Mutations in a nanobody modelled against PTS glucose transporter subunit IIA

Target sequence, from the Verrucomicrobiota PTS glucose transporter subunit IIA: MVEEDMLVSDLLSPEQIKLELTSTTRLEAIYEVALLLEHHPCVVELQSFYQAVVARERLQSTYVGEGVAFPHARTDFVKDMVIAVGRSSQGIYFGDAERKVSLIFLLGTPKRLTSHYLALVGGLARLVKDTTVRTQLIQAPTAERFIAVLEEAEKRI

Starting nanobody (VHH) sequence: EVQLVESGGGLVQPGGSLRLSCAASGRTSDIILNGWFRQAPGQEREFVALILVDGAFRDYSDSAKGRFTISRDNAKNTVYLQMNSLKPEDTGVYFCAAFQGGRLLSIYWGQGTQVTVSS

In silico complex, binder last:
Amino acid sequence: MVEEDMLVSDLLSPEQIKLELTSTTRLEAIYEVALLLEHHPCVVELQSFYQAVVARERLQSTYVGEGVAFPHARTDFVKDMVIAVGRSSQGIYFGDAERKVSLIFLLGTPKRLTSHYLALVGGLARLVKDTTVRTQLIQAPTAERFIAVLEEAEKRI
Amino acid sequence: EVQLVESGGGLVQPGGSLRLSCAASGRTSDIILNGWFRQAPGQEREFVALILVDGAFRDYSDSAKGRFTISRDNAKNTVYLQMNSLKPEDTGVYFCAAFQGGRLLSIYWGQGTQVTVSS
């Protein structure tokens, strides 16, 4: 069975990306990224969405390796899938003291979109675990270039 | 191109355990992620668990957290769902899913295995 094609880059605009996070702790950094969605039309209530993400993160770290984390919530405090991105050159500790994160992809998925959740996580993981793509994301000088890297990588695959 | 075969379902008493297996065959090298879903009678299919094939990331539904464990044997192309402390509300058909990356995103489904939790 083939699901509808979905590009991660289609869910992003430049105001949903912060290329230099100032926070150094996990929950502060997640909040800093969540604020990028404060006025997003699909976010029903930002603070409730953030608390759902925190609740999920406290159960088990969303560090996925390679300096990347996917803090997320499956929650109806978002009306549709949303993404916000934060990048940190200094690194953010996620979980244990040795886990430094350079890229945070904050994800929101309404509960009704169950198979889309698999597609979002799988698609994003494929992109960020590619060393060439990840290096280009770390080096992107603008949010627009960051999005273009994702879009170009998705279309090549 | 990918075939998924579930096994391990059955009838179990509340508080019991089951281990579901899902063997993948065919073009398995492009599988990025596996998942388990379930569907109870009169309900929509719901997410239970997912795992990236490198094992670095797992996620669970609220109802599964703390009781179910997803794992993968990469040498056998098999994903497992260990279900402990089963409750009657866990009754349903459990479907294995494989997400295969490419230009078009593809999700492959098994035919499902019945899990019934009743005294």
């Amino acid at each position: 069975m083939v699901e509808e094609d979905m590009l991660v880059s289609d869910l992003l605009s430049p105001e949903q990306i912060k290329l230099e996070l100032t926070s150094t702790t996990r929950l502060e950094a997640i909040y800093e990224v969540a604020l990028l969605l404060e006025h997003h039309p699909c976010v029903v209530e930002l603070q409730s969405f953030y608390q759902a993400v925190v609740a999920r993160e406290r159960l088990q770290s969303t560090y996925v390796g390679e300096g990347v984390a996917f803090p997320h919530a499956r929650t109806d405090f978002v009306k549709d899938m949303v993404i916000a991105v934060g990048r940190s050159s200094q690194g953010i500790y996620f979980g244990d003291a040795e886990r430094k994160v350079s890229l945070i992809f904050l994800l929101g998925t309404p509960k009704r979109l169950t198979s889309h959740y698999l597609a979002l996580v799988g698609g994003l993981a494929r992109l960020v675990k590619d060393t060439t793509v990840r290096t280009q994301l770390i080096q992107a000088p603008t949010a627009e270039r960051f999005i273009a890297v994702l879009e170009e990588a998705e279309k090549r695959i | 191109e990918v075939q998924l075969v579930e096994s391990g379902g059955g009838l179990v008493q509340p508080g019991g355990s089951l281990r579901l297996s899902c063997a993948a065959s065919g073009r398995t090298s492009d599988i990025i992620l596996n998942g388990w879903f379930r569907q109870a009678p009169g309900q929509e299919r719901e997410f239970v668990a997912l795992i990236l094939v490198d094992g670095a990331f797992r996620d669970y539904s609220d109802s599964a957290k703390g009781r179910f464990t997803i794992s993968r044997d990469n040498a056998k192309n098999t994903v497992y769902l260990q279900m402990n402390s089963l409750k009657p509300e866990d009754t349903g058909v459990y479907f294995c899913a494989a997400f295969q990356g490419g230009r078009l995103l593809s999700i492959y489904w098994g035919q499902g295995t019945q899990v019934t939790v009743s005294s």

Residues were numbered sequentially along each chain, without an antibody numbering scheme. The site centred on a helical stretch of the target from T114 to K129, flanked by target R56, L59, T62, V64, H72 and R74. In the starting model, nanobody I32 and L33 (CDR1), F37 and F47 (framework), L50 and L52 (CDR2) and F99 (CDR3) lay along that stretch. Nanobody A56 and F57 met the patch around target V64, while nanobody D54 and D59 formed salt bridges with target K129 and R56, respectively.

All structures and outcomes here came from prediction, and none from experiment. Each variant was compared with the parent sequence, meaning the best design up to that point. Mutations always refer to the nanobody.

Variant 1 combined I32->V, F57->Y and G101->I, and was predicted to weaken binding greatly. V32 still rested on target G122 and R126, and I101 in CDR3 reached target G123. F57 had packed against target T62, V64, H72 and V121; tyrosine gained a hydrogen bond to target R56 but left H72 and V121. Nanobody D59 also stopped packing on H72, although it gained a salt bridge to target R74. The added hydroxyl may have pulled the ring from its largely nonpolar seat, but no mutation was isolated.

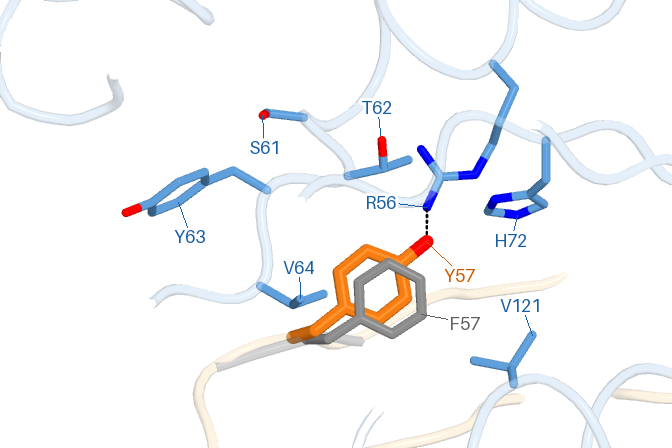
F57->Y near target R56, T62, V64, H72 and V121, with the old side chain in gray, the new one in orange and target residues in blue. The close-ups each come from a single predicted structure, whose polar contacts are dashed; the text counts only contacts that most of the models share.

Variant 2, S106->R in CDR3, left predicted binding essentially unchanged. Serine had no consistent partner, and arginine only grazed target V2 and E3, forming no salt bridge. The starting sequence remained the parent.

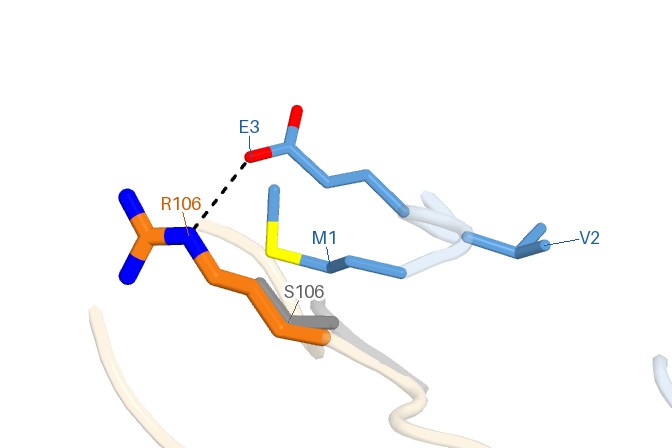
S106->R beside target M1, V2 and E3.

In variant 3, D59->Y, S106->M and I107->L together were predicted to weaken binding severely, and the complex could not be modelled reliably. The two CDR3 positions had made little contact, whereas D59 had paired with target R56 and hydrogen-bonded to target H72 and Y117. Replacing this compact carboxylate with a large neutral ring was the likeliest cause, though it was not tested alone.

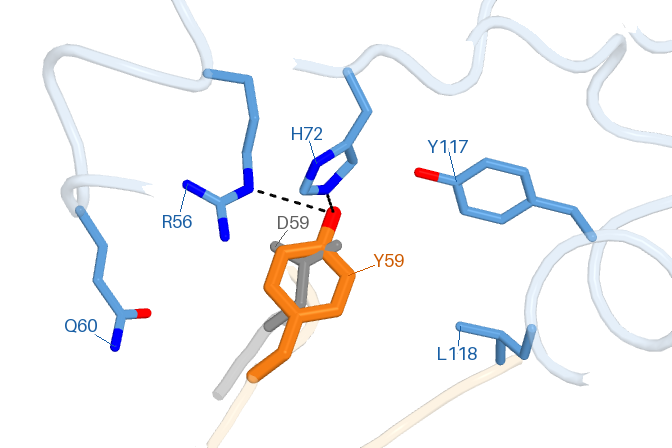
D59->Y with target R56, Q60, H72, Y117 and L118.

Variant 4 carried D54->N, D59->G and G101->E, and was also predicted to weaken binding greatly. No dependable pose emerged. Asparagine lacked the charge that had paired D54 with target K129, and glycine removed the side chain of D59 altogether. Losing both salt bridges plausibly outweighed anything E101 could offer near target R126.

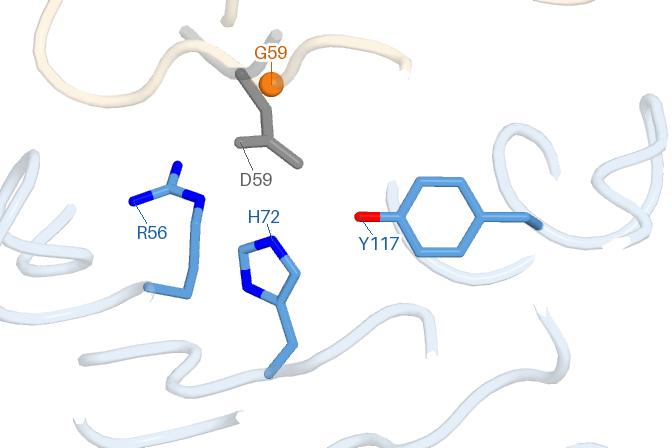
D59->G with target R56, H72 and Y117.

Variant 5, comprising L33->V, G101->A and I107->T, was predicted to strengthen binding. V33 kept leucine's contact with target L118 and added G122. A101 settled against target R126, which glycine had only brushed, and T107 lay loosely by the target's N-terminus. Nanobody F99, Y108 and W109 gained contacts with target D5, V2 and S115, respectively. Small side chains may have let the loops sit closer, although the credit could not be divided. This variant became the parent sequence.

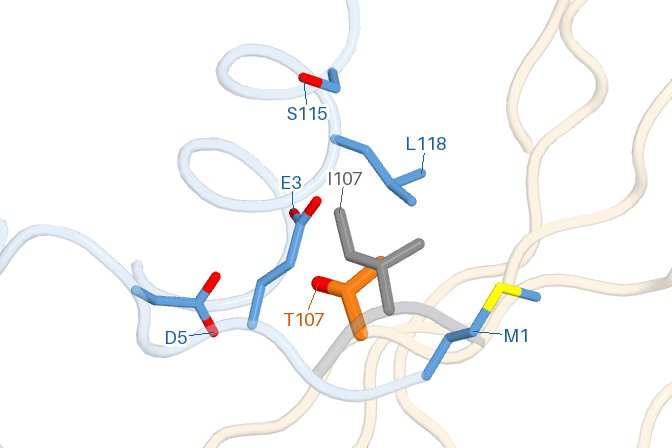
I107->T among target M1, E3, D5, S115 and L118.

The single mutation F57->S in variant 6 was predicted to weaken binding drastically, leaving no reliable placement of the nanobody. A small polar serine could hardly cover target T62, V64, H72 and V121 as the phenyl ring had, which suggested that this packing anchored CDR2.

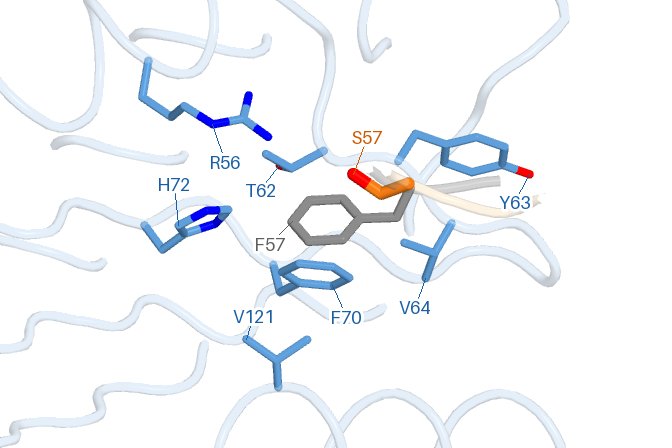
F57->S with target T62, V64, F70, H72 and V121.

Variant 7 paired A56->L with A101->K and was predicted to weaken binding. Both positions kept their partners, target V64 and R126, respectively. However, nanobody R45 lost its backbone hydrogen bond to target T114, and F99 and Y108 withdrew from the target's N-terminus. Placing lysine against an arginine may have introduced repulsion, but the pair of mutations was not separated.

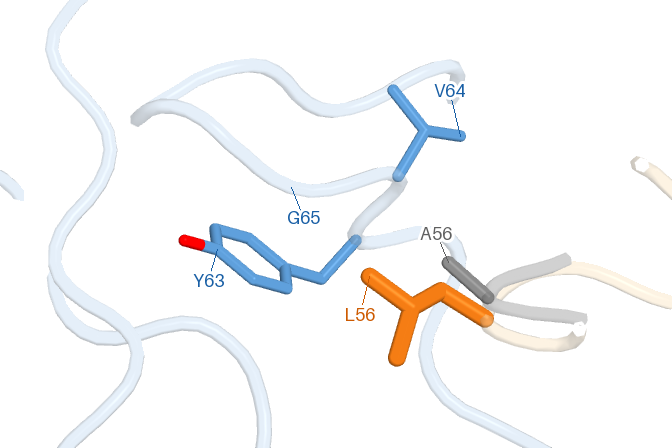
A56->L beside target Y63, V64 and G65.

Variant 8 introduced I31->T in CDR1, which was predicted to strengthen binding. Neither residue touched the target consistently. Elsewhere, nanobody T107 gained packing on target E3 while F99 lost target D5. These contacts did not explain the gain, which may have been an indirect effect on the loop. T31 was carried into the parent sequence.

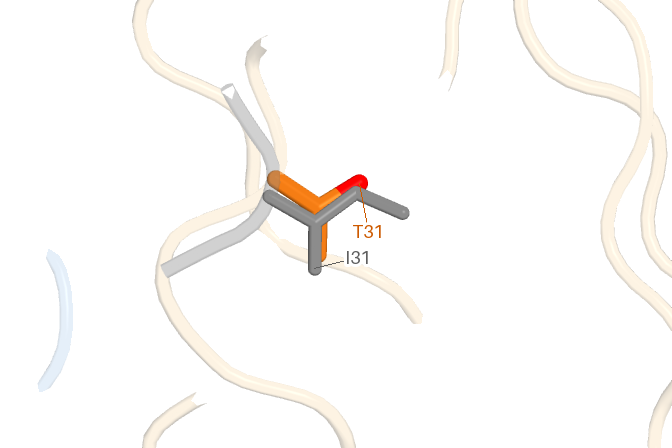
I31->T, with no target residue near enough to be drawn.

For variant 9, with V33->T, R58->T and T107->A, the prediction was weaker binding. T33 hydrogen-bonded to the backbone of target L118 but gave up G122, position 58 stayed peripheral, and A107 lost target E3. The pose shifted, taking nanobody F37 and R45 off target T114 and F47 off target Y117. The new contacts, including a salt bridge from nanobody D59 to target R74, apparently did not make up for the disturbed framework packing.

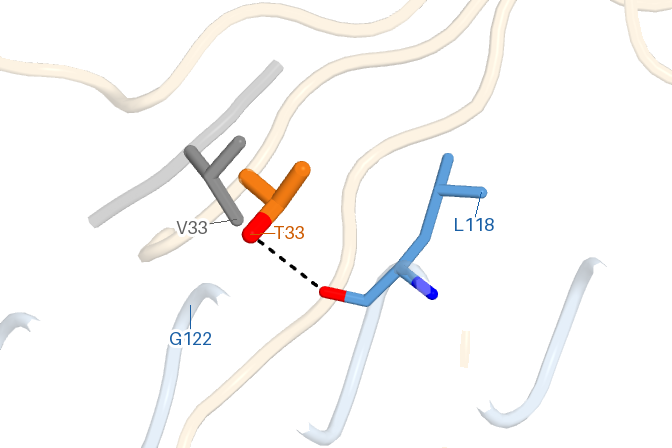
V33->T against target L118 and G122.

Variant 10, G35->D in CDR1, was predicted to weaken binding sharply and gave no trustworthy pose. Glycine had sat just at the edge of target L118, a leucine already surrounded by nonpolar nanobody residues. Aspartate probably brought both bulk and an unpaired charge into that space.

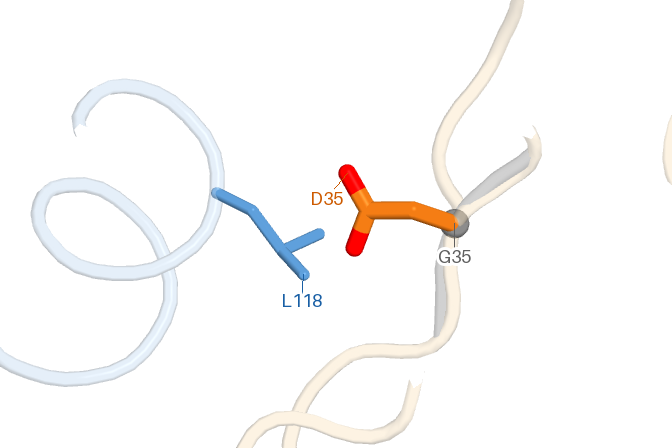
G35->D near target L118, with the variant laid onto the earlier design's pose.

In variant 11, S106->D was predicted to weaken binding greatly. Serine had only skimmed target V2, and aspartate found no steady partner, yet the neighbouring L105 and T107 lost target R126 and E3. Since arginine had been tolerated here, repulsion from the acidic target residues E3, E4 and D5 was a plausible explanation.

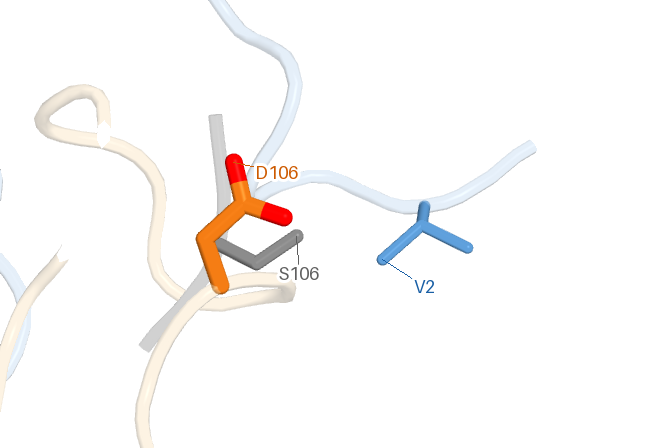
S106->D near target V2.

Variant 12, V53->F in CDR2, made no appreciable difference to predicted binding. Neither side chain engaged the target, so the larger ring added no direct packing. Nanobody D59 gained a salt bridge to target R74 and T107 lost target E3. The mutation was not retained.

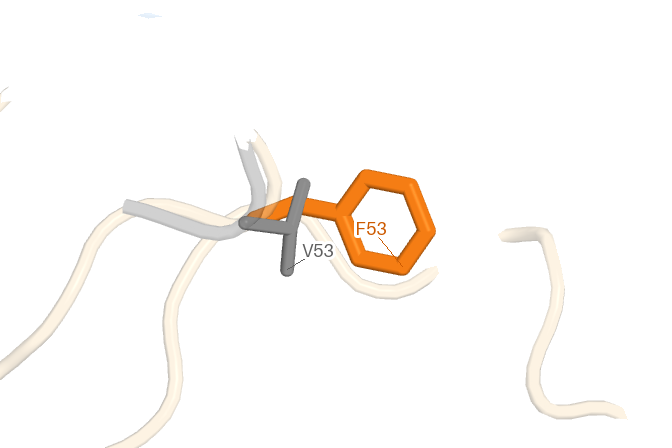
V53->F, with no target residue within drawing range.

Together, F57->L, L105->I and Y108->G in variant 13 were predicted to weaken binding. L57 held target T62 and V64 and touched H72, but no longer reached V121. I105 traded packing on target D5, R126 and I157 for A119 and a backbone hydrogen bond with E4, while G108 lost target V2. Nanobody L50 also left target V121, and R45 and F47 left target T114 and Y117. Leucine seemed to preserve the pose better than serine had, but the cost could have come from any of the mutations.

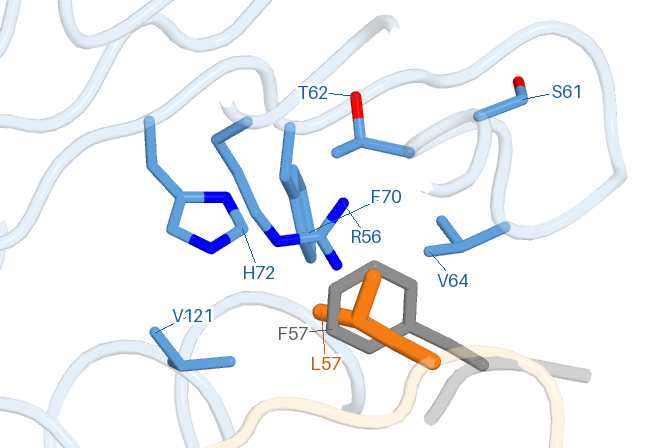
F57->L with target T62, V64, F70, H72 and V121.

Variant 14 changed CDR3 through F99->V, Q100->D and S106->R, and predicted binding stayed about level. V99 retained target L118 and A119 but fell short of G122 and G123. D100 made no steady contact, and R106 stayed loosely by target V2. Nanobody L105 moved from target R126 to G123 and L104 reached target D5, perhaps compensating for the missing ring. The parent sequence was kept.

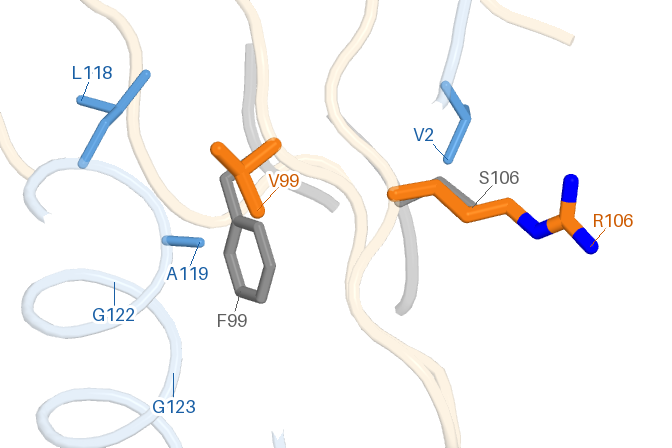
F99->V and S106->R with target V2, L118, A119, G122 and G123.

Variant 15 combined A56->L with R58->T and was predicted to strengthen binding. Alanine had made only glancing contact in this parent, whereas L56 packed on target V64, joined there by nanobody L52. T58 made a backbone hydrogen bond to target R56, and removing a positive charge near that arginine may have helped. Nanobody F99 and L104 gained target E4 and E3, while T107 and W109 lost packing on target E3 and M1. Both mutations were carried forward. Each had earlier appeared in a variant predicted to bind more weakly, showing how an outcome for a group can mislead about its members.

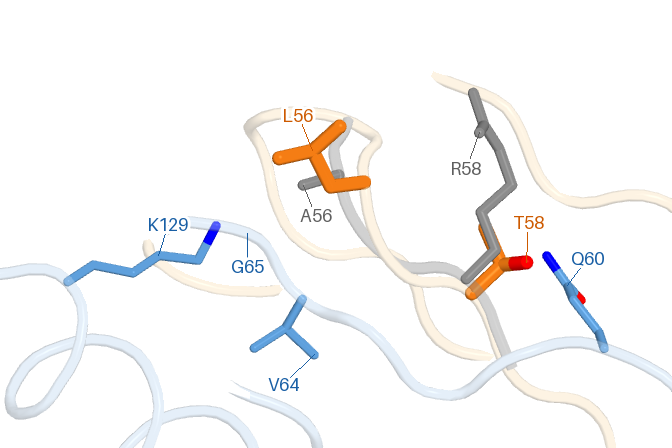
A56->L and R58->T with target Q60, V64, G65 and K129.

The best design overall was variant 15, which differed from the start by I31->T, L33->V, A56->L, R58->T, G101->A and I107->T. Its interface was modelled with confidence, and it was predicted to bind far more strongly than the starting nanobody.

Final sequence: EVQLVESGGGLVQPGGSLRLSCAASGRTSDTIVNGWFRQAPGQEREFVALILVDGLFTDYSDSAKGRFTISRDNAKNTVYLQMNSLKPEDTGVYFCAAFQAGRLLSTYWGQGTQVTVSS

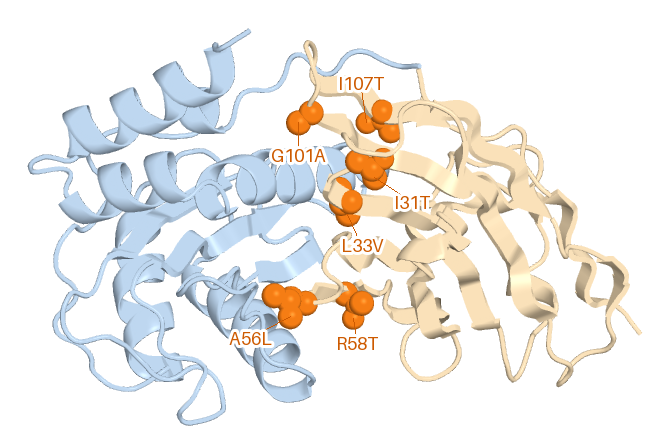
The final complex, with the target in pale blue, the nanobody in pale orange and side chains that differ from the start as orange spheres.

The predictions favored a nonpolar face over target T114 to G122, supplied by nanobody V33, F37, F47 and L50, with glycine at 35 leaving room for target L118. They favored phenylalanine at nanobody position 57, supported by leucines at 52 and 56, around target V64. Aspartates at nanobody positions 54 and 59 complemented target K129 and the R56, H72 and Y117 group, although their replacements were tested only in combination. The preferred design also had a small alanine at 101 against target R126 and threonines at 31, 58 and 107, the last hydrogen-bonding to the target's N-terminus. Nanobody positions 53, 99 and 100 appeared more tolerant.

The clearest things to avoid were serine at nanobody position 57 and aspartate at 35 or 106. Less direct evidence argued against tyrosine or leucine at 57, large or charged residues at 101, and removal of the CDR2 aspartates. New hydrogen bonds or salt bridges did not ensure stronger predicted binding when existing packing was lost.